# Side-chain replacements in a minibinder against a Photorhabdus plasmid stabilization system protein

The target is a plasmid stabilization system protein from Photorhabdus.

Target sequence: MIYKVQVAETAYQTLSIIEDYKVYTMGLEAAQNLVDDLLIESSRLIGENPLAYGYSSMLLDKGIQFHQWFSKDRQFRAIYDVVGGEIQILAYASTNQDLITLLYQLLIIH

Starting binder sequence: SNQTLDEVLPFYAKRAKVTKELLSMKFHAKKFEKAGKLNQENYAKYEKLYNQFMAMRADKSLTIKQLDKIITALEKKVTPLYKIFKKAYEELVA

Here is the predicted structure of the unmutated complex.
């Protein structure tokens, strides 16, 4: 099955949020490279095999079936859904971030 | 609304290029100033473009489509100015 990768506006918003706080510690170019790499690598790896990455157990406990992909250093994750032949990347977050609160604030969950 | 990856990536690629060119010109301008060779007209052009870039980054209401339009317009002005700064810097340090 060929999967089309879609990137939600909420995903861009969360990348921008990550970038802004990383500018503080890494500087502008390095922070931008970090989030650009997150977008490129997550999209490539999820697009290659969207079922290779499991559900978030935290979201499953709430009855929500979203997948999570972790960056290689495990500092960040991408939250995505697979609907029909499409992959929808919904948000990026640091691994330590309260995912439930983030997705609620973005109006992704109720 | 969702966009395909192919619609998204051009913005980030252009932003990366413009960022590198603006930061390079910032570095060059500091060297020109210390040498007493800063071109005021070119510095004013750089400063305006840097401020426009930072204003784009600060406006969190912009969609990816709007961001792509803005960065494309910035690139058309930034890259030629960057080439002028780069050439002048190479002459300074030769």
């Amino acid at each position: 099955m060929i999967y089309k990768v879609q990137v939600a506006e909420t995903a861009y918003q969360t990348l921008s949020i990550i970038e802004d706080y990383k500018v503080y510690t890494m500087g502008l170019e390095a922070a931008q490279n970090l989030v650009d790499d997150l977008l490129i690598e997550s999209s490539r790896l999820i697009g290659e095999n969207p079922l290779a990455y499991g559900y978030s157990s935290m979201l499953l406990d709430k009855g929500i079936q979203f997948h999570q992909w972790f960056s290689k250093d495990r500092q960040f994750r991408a939250i995505y859904d697979v609907v029909g032949g499409e992959i929808q990347i919904l948000a990026y977050a640091s691994t330590n971030q309260d995912l439930i609160t983030l997705l609620y604030q973005l109006l992704i969950i109720h | 609304s969702n966009q395909t990856l192919d619609e998204v990536l051009p913005f980030y690629a252009k932003r990366a290029k413009v960022t590198k060119e603006l930061l390079s010109m910032k570095f060059h301008a500091k060297k020109f100033e210390k040498a007493g060779k800063l071109n005021q007209e070119n510095y004013a052009k750089y400063e305006k473009l840097y401020n426009q870039f930072m204003a784009m980054r600060a406006d969190k209401s912009l969609t990816i489509k709007q961001l792509d339009k803005i960065i494309t317009a910035l690139e058309k002005k930034v890259t030629p100015l960057y080439k002028i700064f780069k050439k002048a810097y190479e002459e300074l340090v030769a």

All structures and binding outcomes described here are computed rather than measured.

## Variant 1: tyrosine in place of Leu9, arginine in place of Tyr12

The binder with Tyr9 and Arg12 is predicted to bind far worse than the starting sequence, which remains the working design. Originally, binder Leu9 rests against target Leu39, and binder Tyr12 against target Asp36 and Leu39. The variant cannot be placed reliably on the target. Added polarity may suit this leucine poorly, but the two replacements cannot be judged separately.

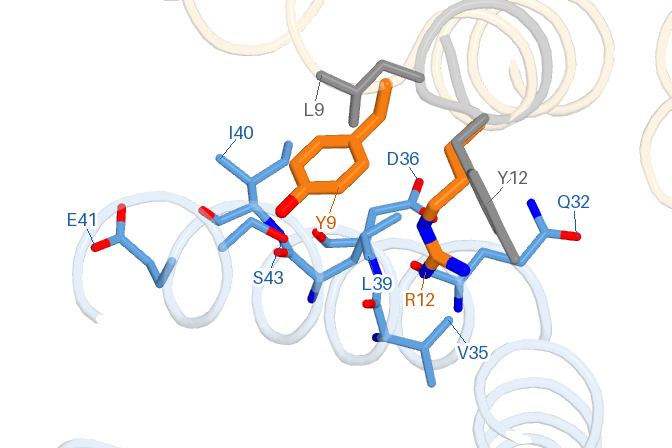
Tyr9 and Arg12 replacements overlaid on the earlier pose near target Asp36 and Leu39, with old side chains gray, new ones orange and target residues blue. The close-ups each come from a single predicted structure, whose polar contacts are dashed; the text goes by what most predictions agree on, which may be fewer bonds.

## Variant 2: arginine in place of Phe53

The predicted effect of Arg53 on affinity is strongly detrimental. Phe53, in the binder's second helix, only grazes target Leu28 and Gln32, and no dependable complex emerges with arginine. Such slight contacts do not explain the loss; the ring may instead support the binder's own fold.

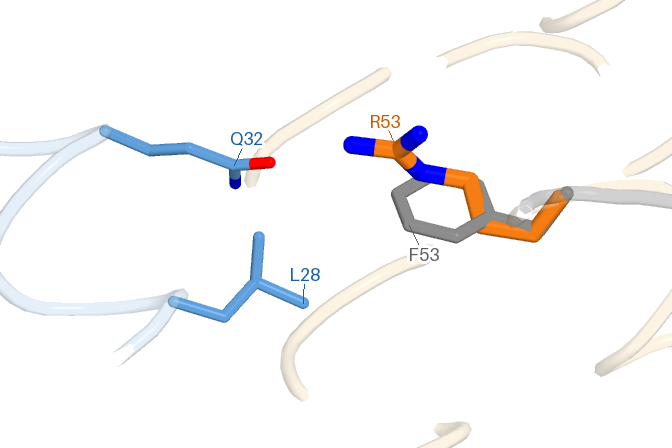
Arginine in place of Phe53, overlaid on the earlier pose near target Leu28 and Gln32.

## Variant 3: valine in place of Arg15, tyrosine in place of Phe53

Here Val15 and Tyr53 are evaluated together, and the modelled binding is far looser than the working design's. Arg15, in the binder's first helix, forms salt bridges with target Glu19 and Asp36 and lies against Gln32. The new arrangement is uncertain, but valine has no charge to offer those acids. The added hydroxyl at position 53 may also contribute.

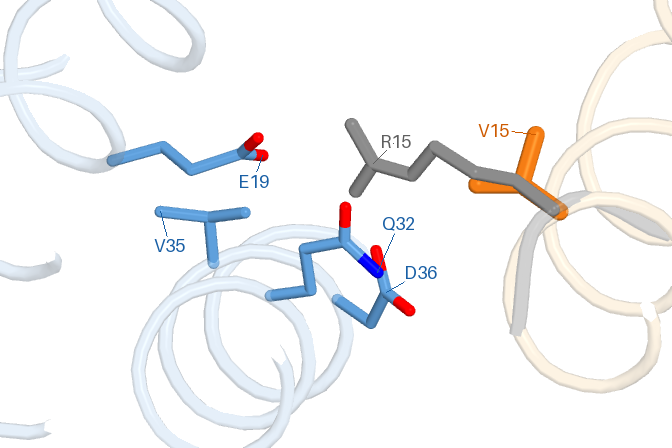
Valine in place of Arg15, overlaid on the earlier pose near target Glu19 and Asp36.

## Variant 4: arginine in place of Ile64

As long as Arg64 is included, the binder is expected to fall far short of the working design. Ile64, in its third helix, sits against target Tyr12, whereas arginine's contacts cannot be assigned. A compact hydrocarbon plausibly suits that aromatic surface better than a long, charged side chain.

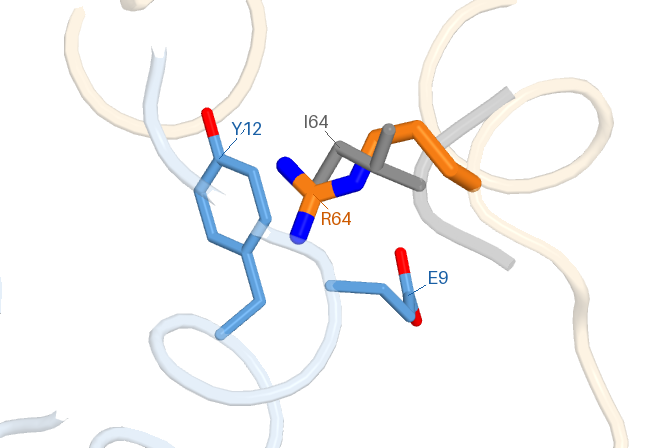
Arginine in place of Ile64, near target Glu9 and Tyr12.

## Variant 5: leucine in place of Arg15

The Leu15 variant is predicted to bind far worse, and its position on the target is unresolved. This time binder Arg15 is replaced alone. Leucine offers hydrocarbon bulk but, like valine, cannot pair with target Glu19 and Asp36, suggesting that the salt bridges matter.

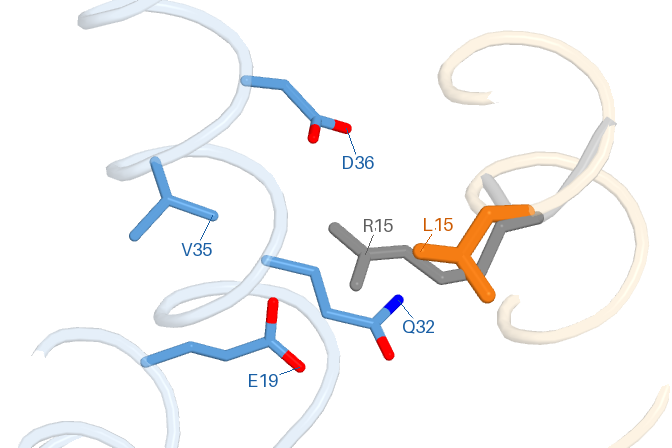
Leucine in place of Arg15, overlaid on the earlier pose near target Glu19 and Asp36.

## Variant 6: arginine in place of Leu5, isoleucine in place of Ala16

The computed effect of Arg5 with Ile16 on affinity is severely detrimental. Binder Leu5 makes a main-chain hydrogen bond with target Val5 and touches Ser43, while binder Ala16 just reaches target Asp36. Without a trustworthy model of the new complex, charge at position 5 and crowding at 16 both remain possible causes.

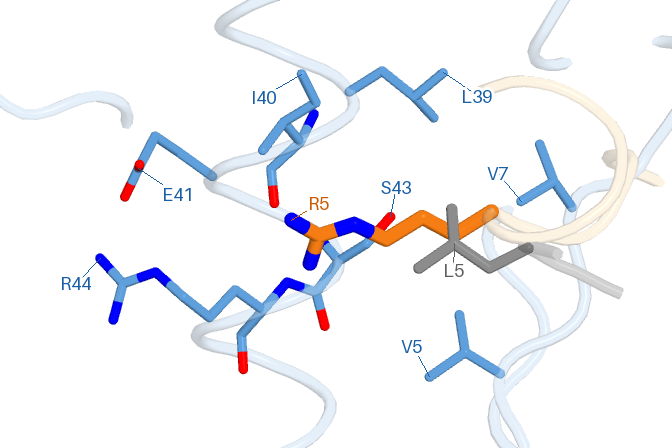
Arginine in place of Leu5, overlaid on the earlier pose near target Val5 and Ser43.

## Variant 7: isoleucine in place of Leu5, serine in place of Phe53

The pair under evaluation is Ile5 and Ser53, and the predicted result is a much looser binder with no settled placement. Isoleucine branches close to the binder backbone that bonds to target Val5, and serine removes the ring near target Leu28 and Gln32. Either replacement could disturb packing.

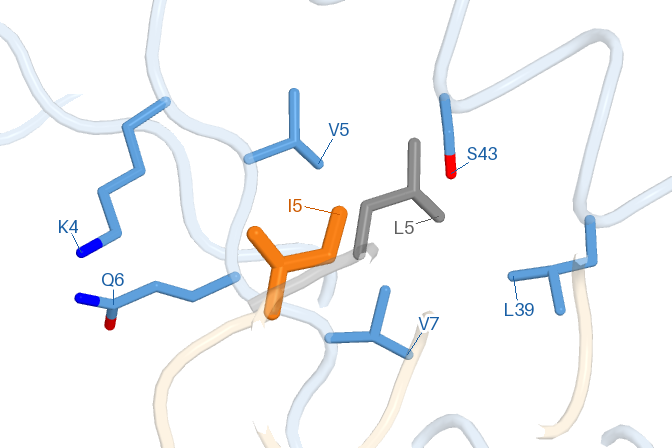
Isoleucine in place of Leu5, near target Val5, Val7 and Ser43.

## Variant 8: lysine in place of Phe53

With Lys53 included, the binder is expected to underperform the working design by a wide margin. Its contacts are uncertain, and phenylalanine's light touch on target Leu28 and Gln32 again explains little. Every variant altering this position fares badly, consistent with a structural role for the nonpolar ring, although only lysine and arginine are tested alone.

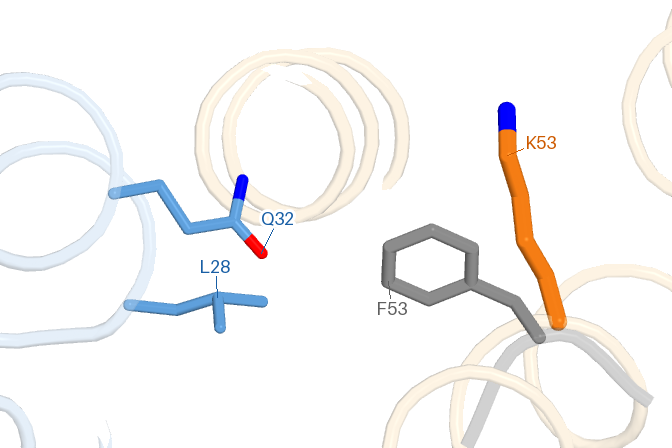
Lysine in place of Phe53, overlaid on the earlier pose near target Leu28 and Gln32.

## Variant 9: leucine in place of Val8, valine in place of Leu9

The variant with Leu8 and Val9 is predicted to bind far worse. In the working design, binder Val8 meets target Val7 and binder Leu9 meets target Leu39; after the swap, no reliable arrangement is found. Composition is unchanged, so the placement of hydrophobic bulk appears to matter.

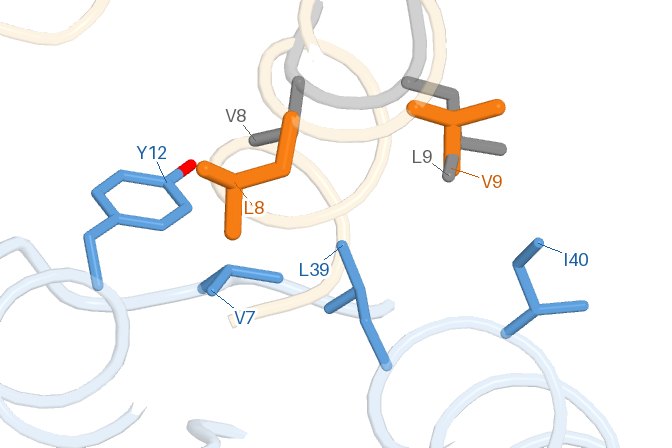
Leu8 and Val9 replacements, overlaid on the earlier pose near target Val7 and Leu39.

## Variant 10: valine in place of Gln3

The predicted effect of Val3 on affinity is strongly beneficial, and this variant becomes the working design. Gln3, in the binder's short strand, hydrogen-bonds to target Glu9 and pairs its backbone with target Val7. Valine keeps only the backbone bond. Elsewhere, binder Asn2 gains contact with target Val7, while binder Lys60 settles against target Ser16 and adds a backbone hydrogen bond to Gln13.

Beta-branched residues such as valine favor extended conformations, so a steadier strand may outweigh the lost hydrogen bond.

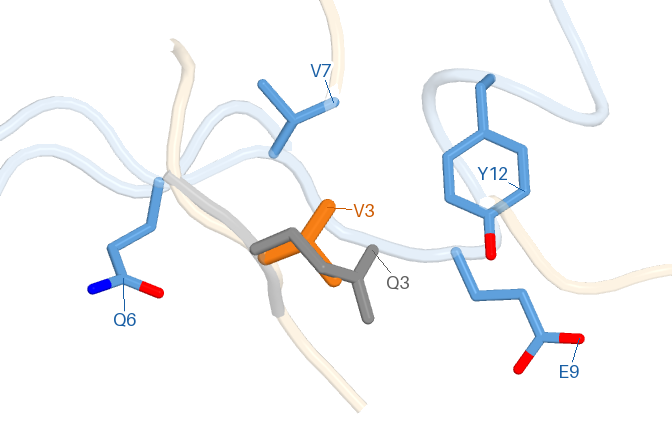
Valine in place of Gln3, near target Val7 and Glu9.

## Variant 11: phenylalanine in place of Tyr12, serine in place of Thr19

Here Phe12 and Ser19 are evaluated, and the binder is predicted to be looser than the working design. Phe12 retains contact with target Asp36 and Leu39 and also reaches target Tyr12. Ser19 preserves the hydrogen bond to target Gln32 but loses threonine's packing against Leu28, Glu29 and Gln32. The missing methyl group is a plausible cause, though it is not isolated and other contacts both form and break.

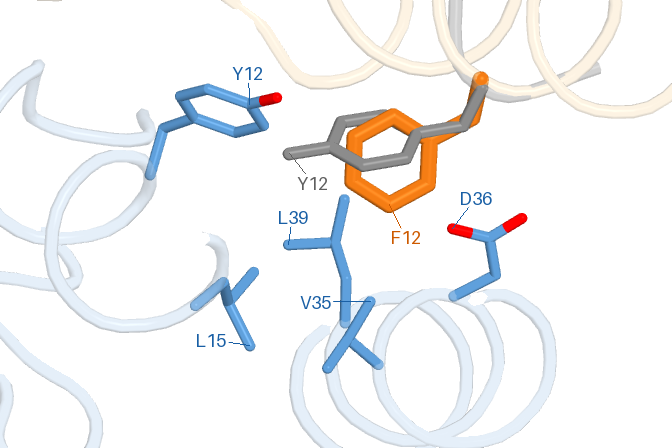
Phenylalanine in place of binder Tyr12, near target Tyr12, Asp36 and Leu39.

## Variant 12: tyrosine in place of Thr19, phenylalanine in place of Ile64

As long as it carries Tyr19 and Phe64, the binder is expected to trail the working design badly. Binder Thr19 fits against target Leu28, Glu29 and Gln32, and binder Ile64 against target Tyr12. Large rings could overcrowd either site, but the variant's placement is too uncertain to tell.

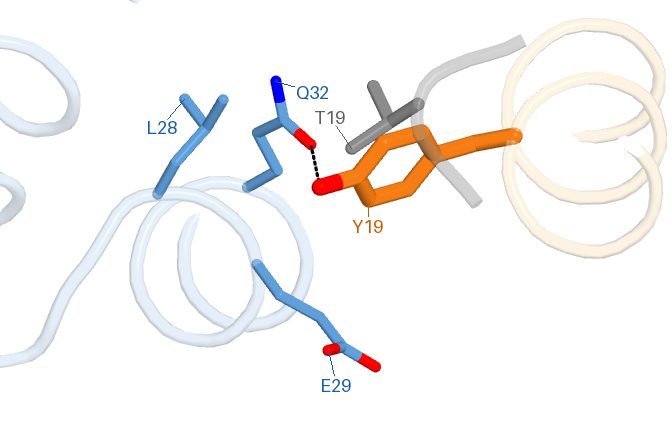
Tyrosine in place of Thr19, near target Leu28, Glu29 and Gln32.

## Variant 13: tyrosine in place of both Asn2 and Arg57

The double tyrosine variant is predicted to bind far worse. Binder Tyr2 keeps asparagine's contacts with target Gln6, Val7 and Ala8, reaches Leu90 and hydrogen-bonds to Gln88. In the binder's second helix, Tyr57 trades arginine's salt bridges with target Glu19 and Asp20, and its contact with Leu28, for a hydrogen bond to Gln32. The lost charge pairing probably outweighs the added contacts, although neither replacement is tested alone.

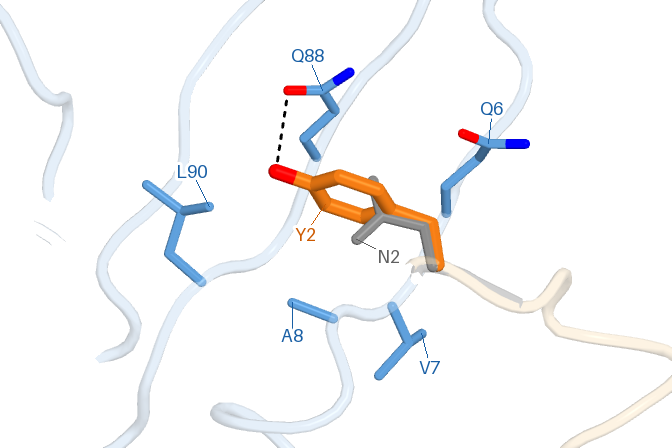
Tyrosine in place of Asn2, near target Gln6, Gln88 and Leu90.

## Variant 14: threonine in place of Asn2, valine in place of Tyr12

The computed effect of Thr2 with Val12 on affinity is beneficial, and both join Val3 in the working design. Binder Thr2 keeps the contacts with target Gln6, Val7 and Ala8 and adds a hydrogen bond to Gln6. Binder Val12 still touches target Asp36 but no longer reaches Leu39.

The neighbors adjust. Binder Val8 shifts from target Val7 to Leu39, which binder Leu9 releases. Binder Phe11 meets target Tyr12, while binder Ile64 loses a backbone hydrogen bond to that residue. Binder Ser1 also pairs its backbone with target Glu9. Better strand pairing and helix repacking may both help, so neither replacement earns sole credit.

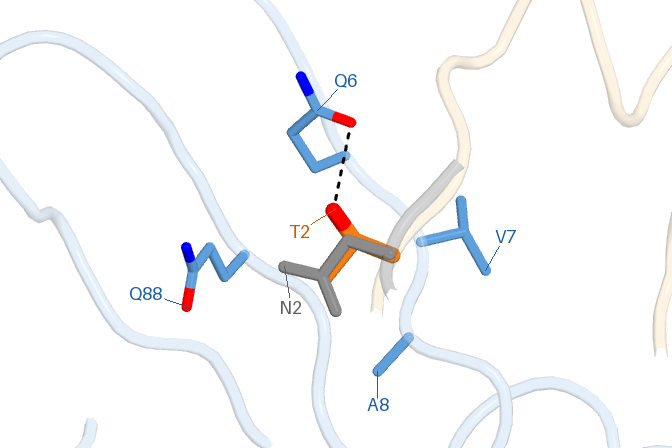
Threonine in place of Asn2, near target Gln6, Val7 and Ala8.

## Variant 15: glutamine in place of Val3, glutamate in place of Phe11

The pair under evaluation is Gln3 and Glu11, and the modelled binding is far looser, with no clear bound geometry. Glutamine undoes the favorable replacement opposite target Val7, while glutamate puts a charge where a ring rested on target Tyr12. Variant 10 suggests that the reversal is costly; glutamate's share is unknown.

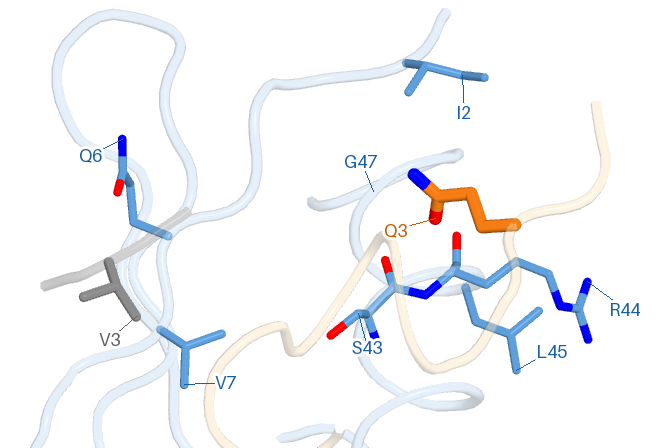
Glutamine in place of Val3, overlaid on the earlier pose near target Gln6 and Val7.

## Variant 16: glutamine in place of Lys20, glycine in place of Lys60

With Gln20 and Gly60 included, the binder is expected to fall well behind the working design, a large loss. Position 20 only brushes target Glu29 before and after. Lys60, in a binder loop, hydrogen-bonds to target Ser16 and forms a salt bridge with Asp20, whereas glycine holds no lasting contact. Binder Thr19 also loses contact with target Glu29. The loop replacement seems the likelier cause, though it is not isolated.

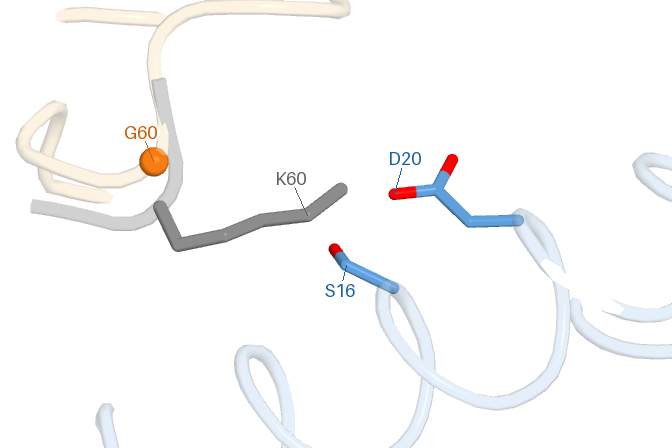
Glycine in place of Lys60, near target Ser16 and Asp20.

## Variant 17: alanine in place of Leu9, glutamate in place of Arg15

The variant with Ala9 and Glu15 is predicted to bind far worse and cannot be positioned with confidence. Binder Leu9 by now only skims target Ile40, but binder Arg15 still bridges target Glu19 and Asp36. Glutamate would likely repel both acids, while alanine could also weaken the binder's internal packing.

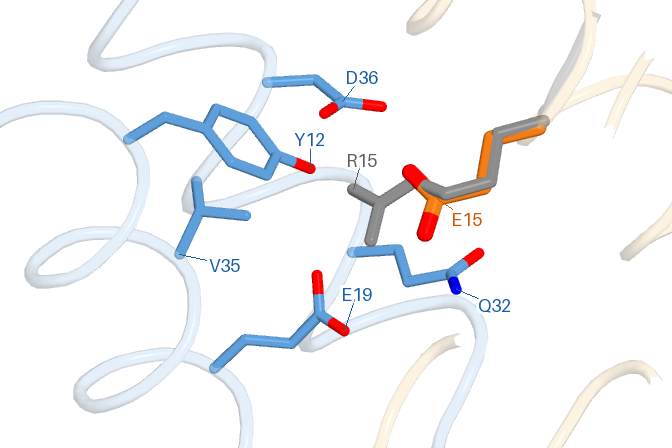
Glutamate in place of Arg15, overlaid on the earlier pose near target Glu19 and Asp36.

## The design with Thr2, Val3 and Val12

Variant 14 ranks best overall and is predicted to bind far better than the start, with a confidently modelled interface. It carries threonine in place of Asn2, valine in place of Gln3 and valine in place of Tyr12.

Final binder sequence: STVTLDEVLPFVAKRAKVTKELLSMKFHAKKFEKAGKLNQENYAKYEKLYNQFMAMRADKSLTIKQLDKIITALEKKVTPLYKIFKKAYEELVA

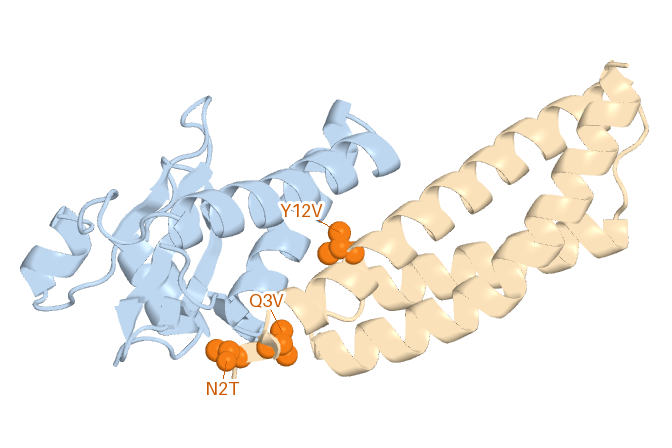
The final complex, with the target pale blue, the binder pale orange and side chains that differ from the start as orange spheres.

## What this target wants from a binder

The predictions favor backbone pairing of binder residues 1, 3 and 5 with target Glu9, Val7 and Val5. Beta-branched side chains suit the binder's strand: Val3 has direct support, and Thr2 has support as part of a pair.

They also favor positive charge from binder Arg15, Arg57 and Lys60 opposite target Glu19, Asp20 and Asp36, with the clearest evidence for Arg15. Around these salt bridges, compact binder residues supply packing: Val8 on target Leu39, Val12 on Asp36, and Thr19 on Leu28, Glu29 and Gln32. Nonpolar binder Phe11, Ile64 and Leu67 gather around target Tyr12.

The predictions argue against removing those positive charges, or introducing one at binder Phe53 or Ile64. Paired replacements also suggest caution about reshaping Leu5, Val8, Leu9 or Thr19. Binder Phe53 is best kept, even though it hardly contacts the target.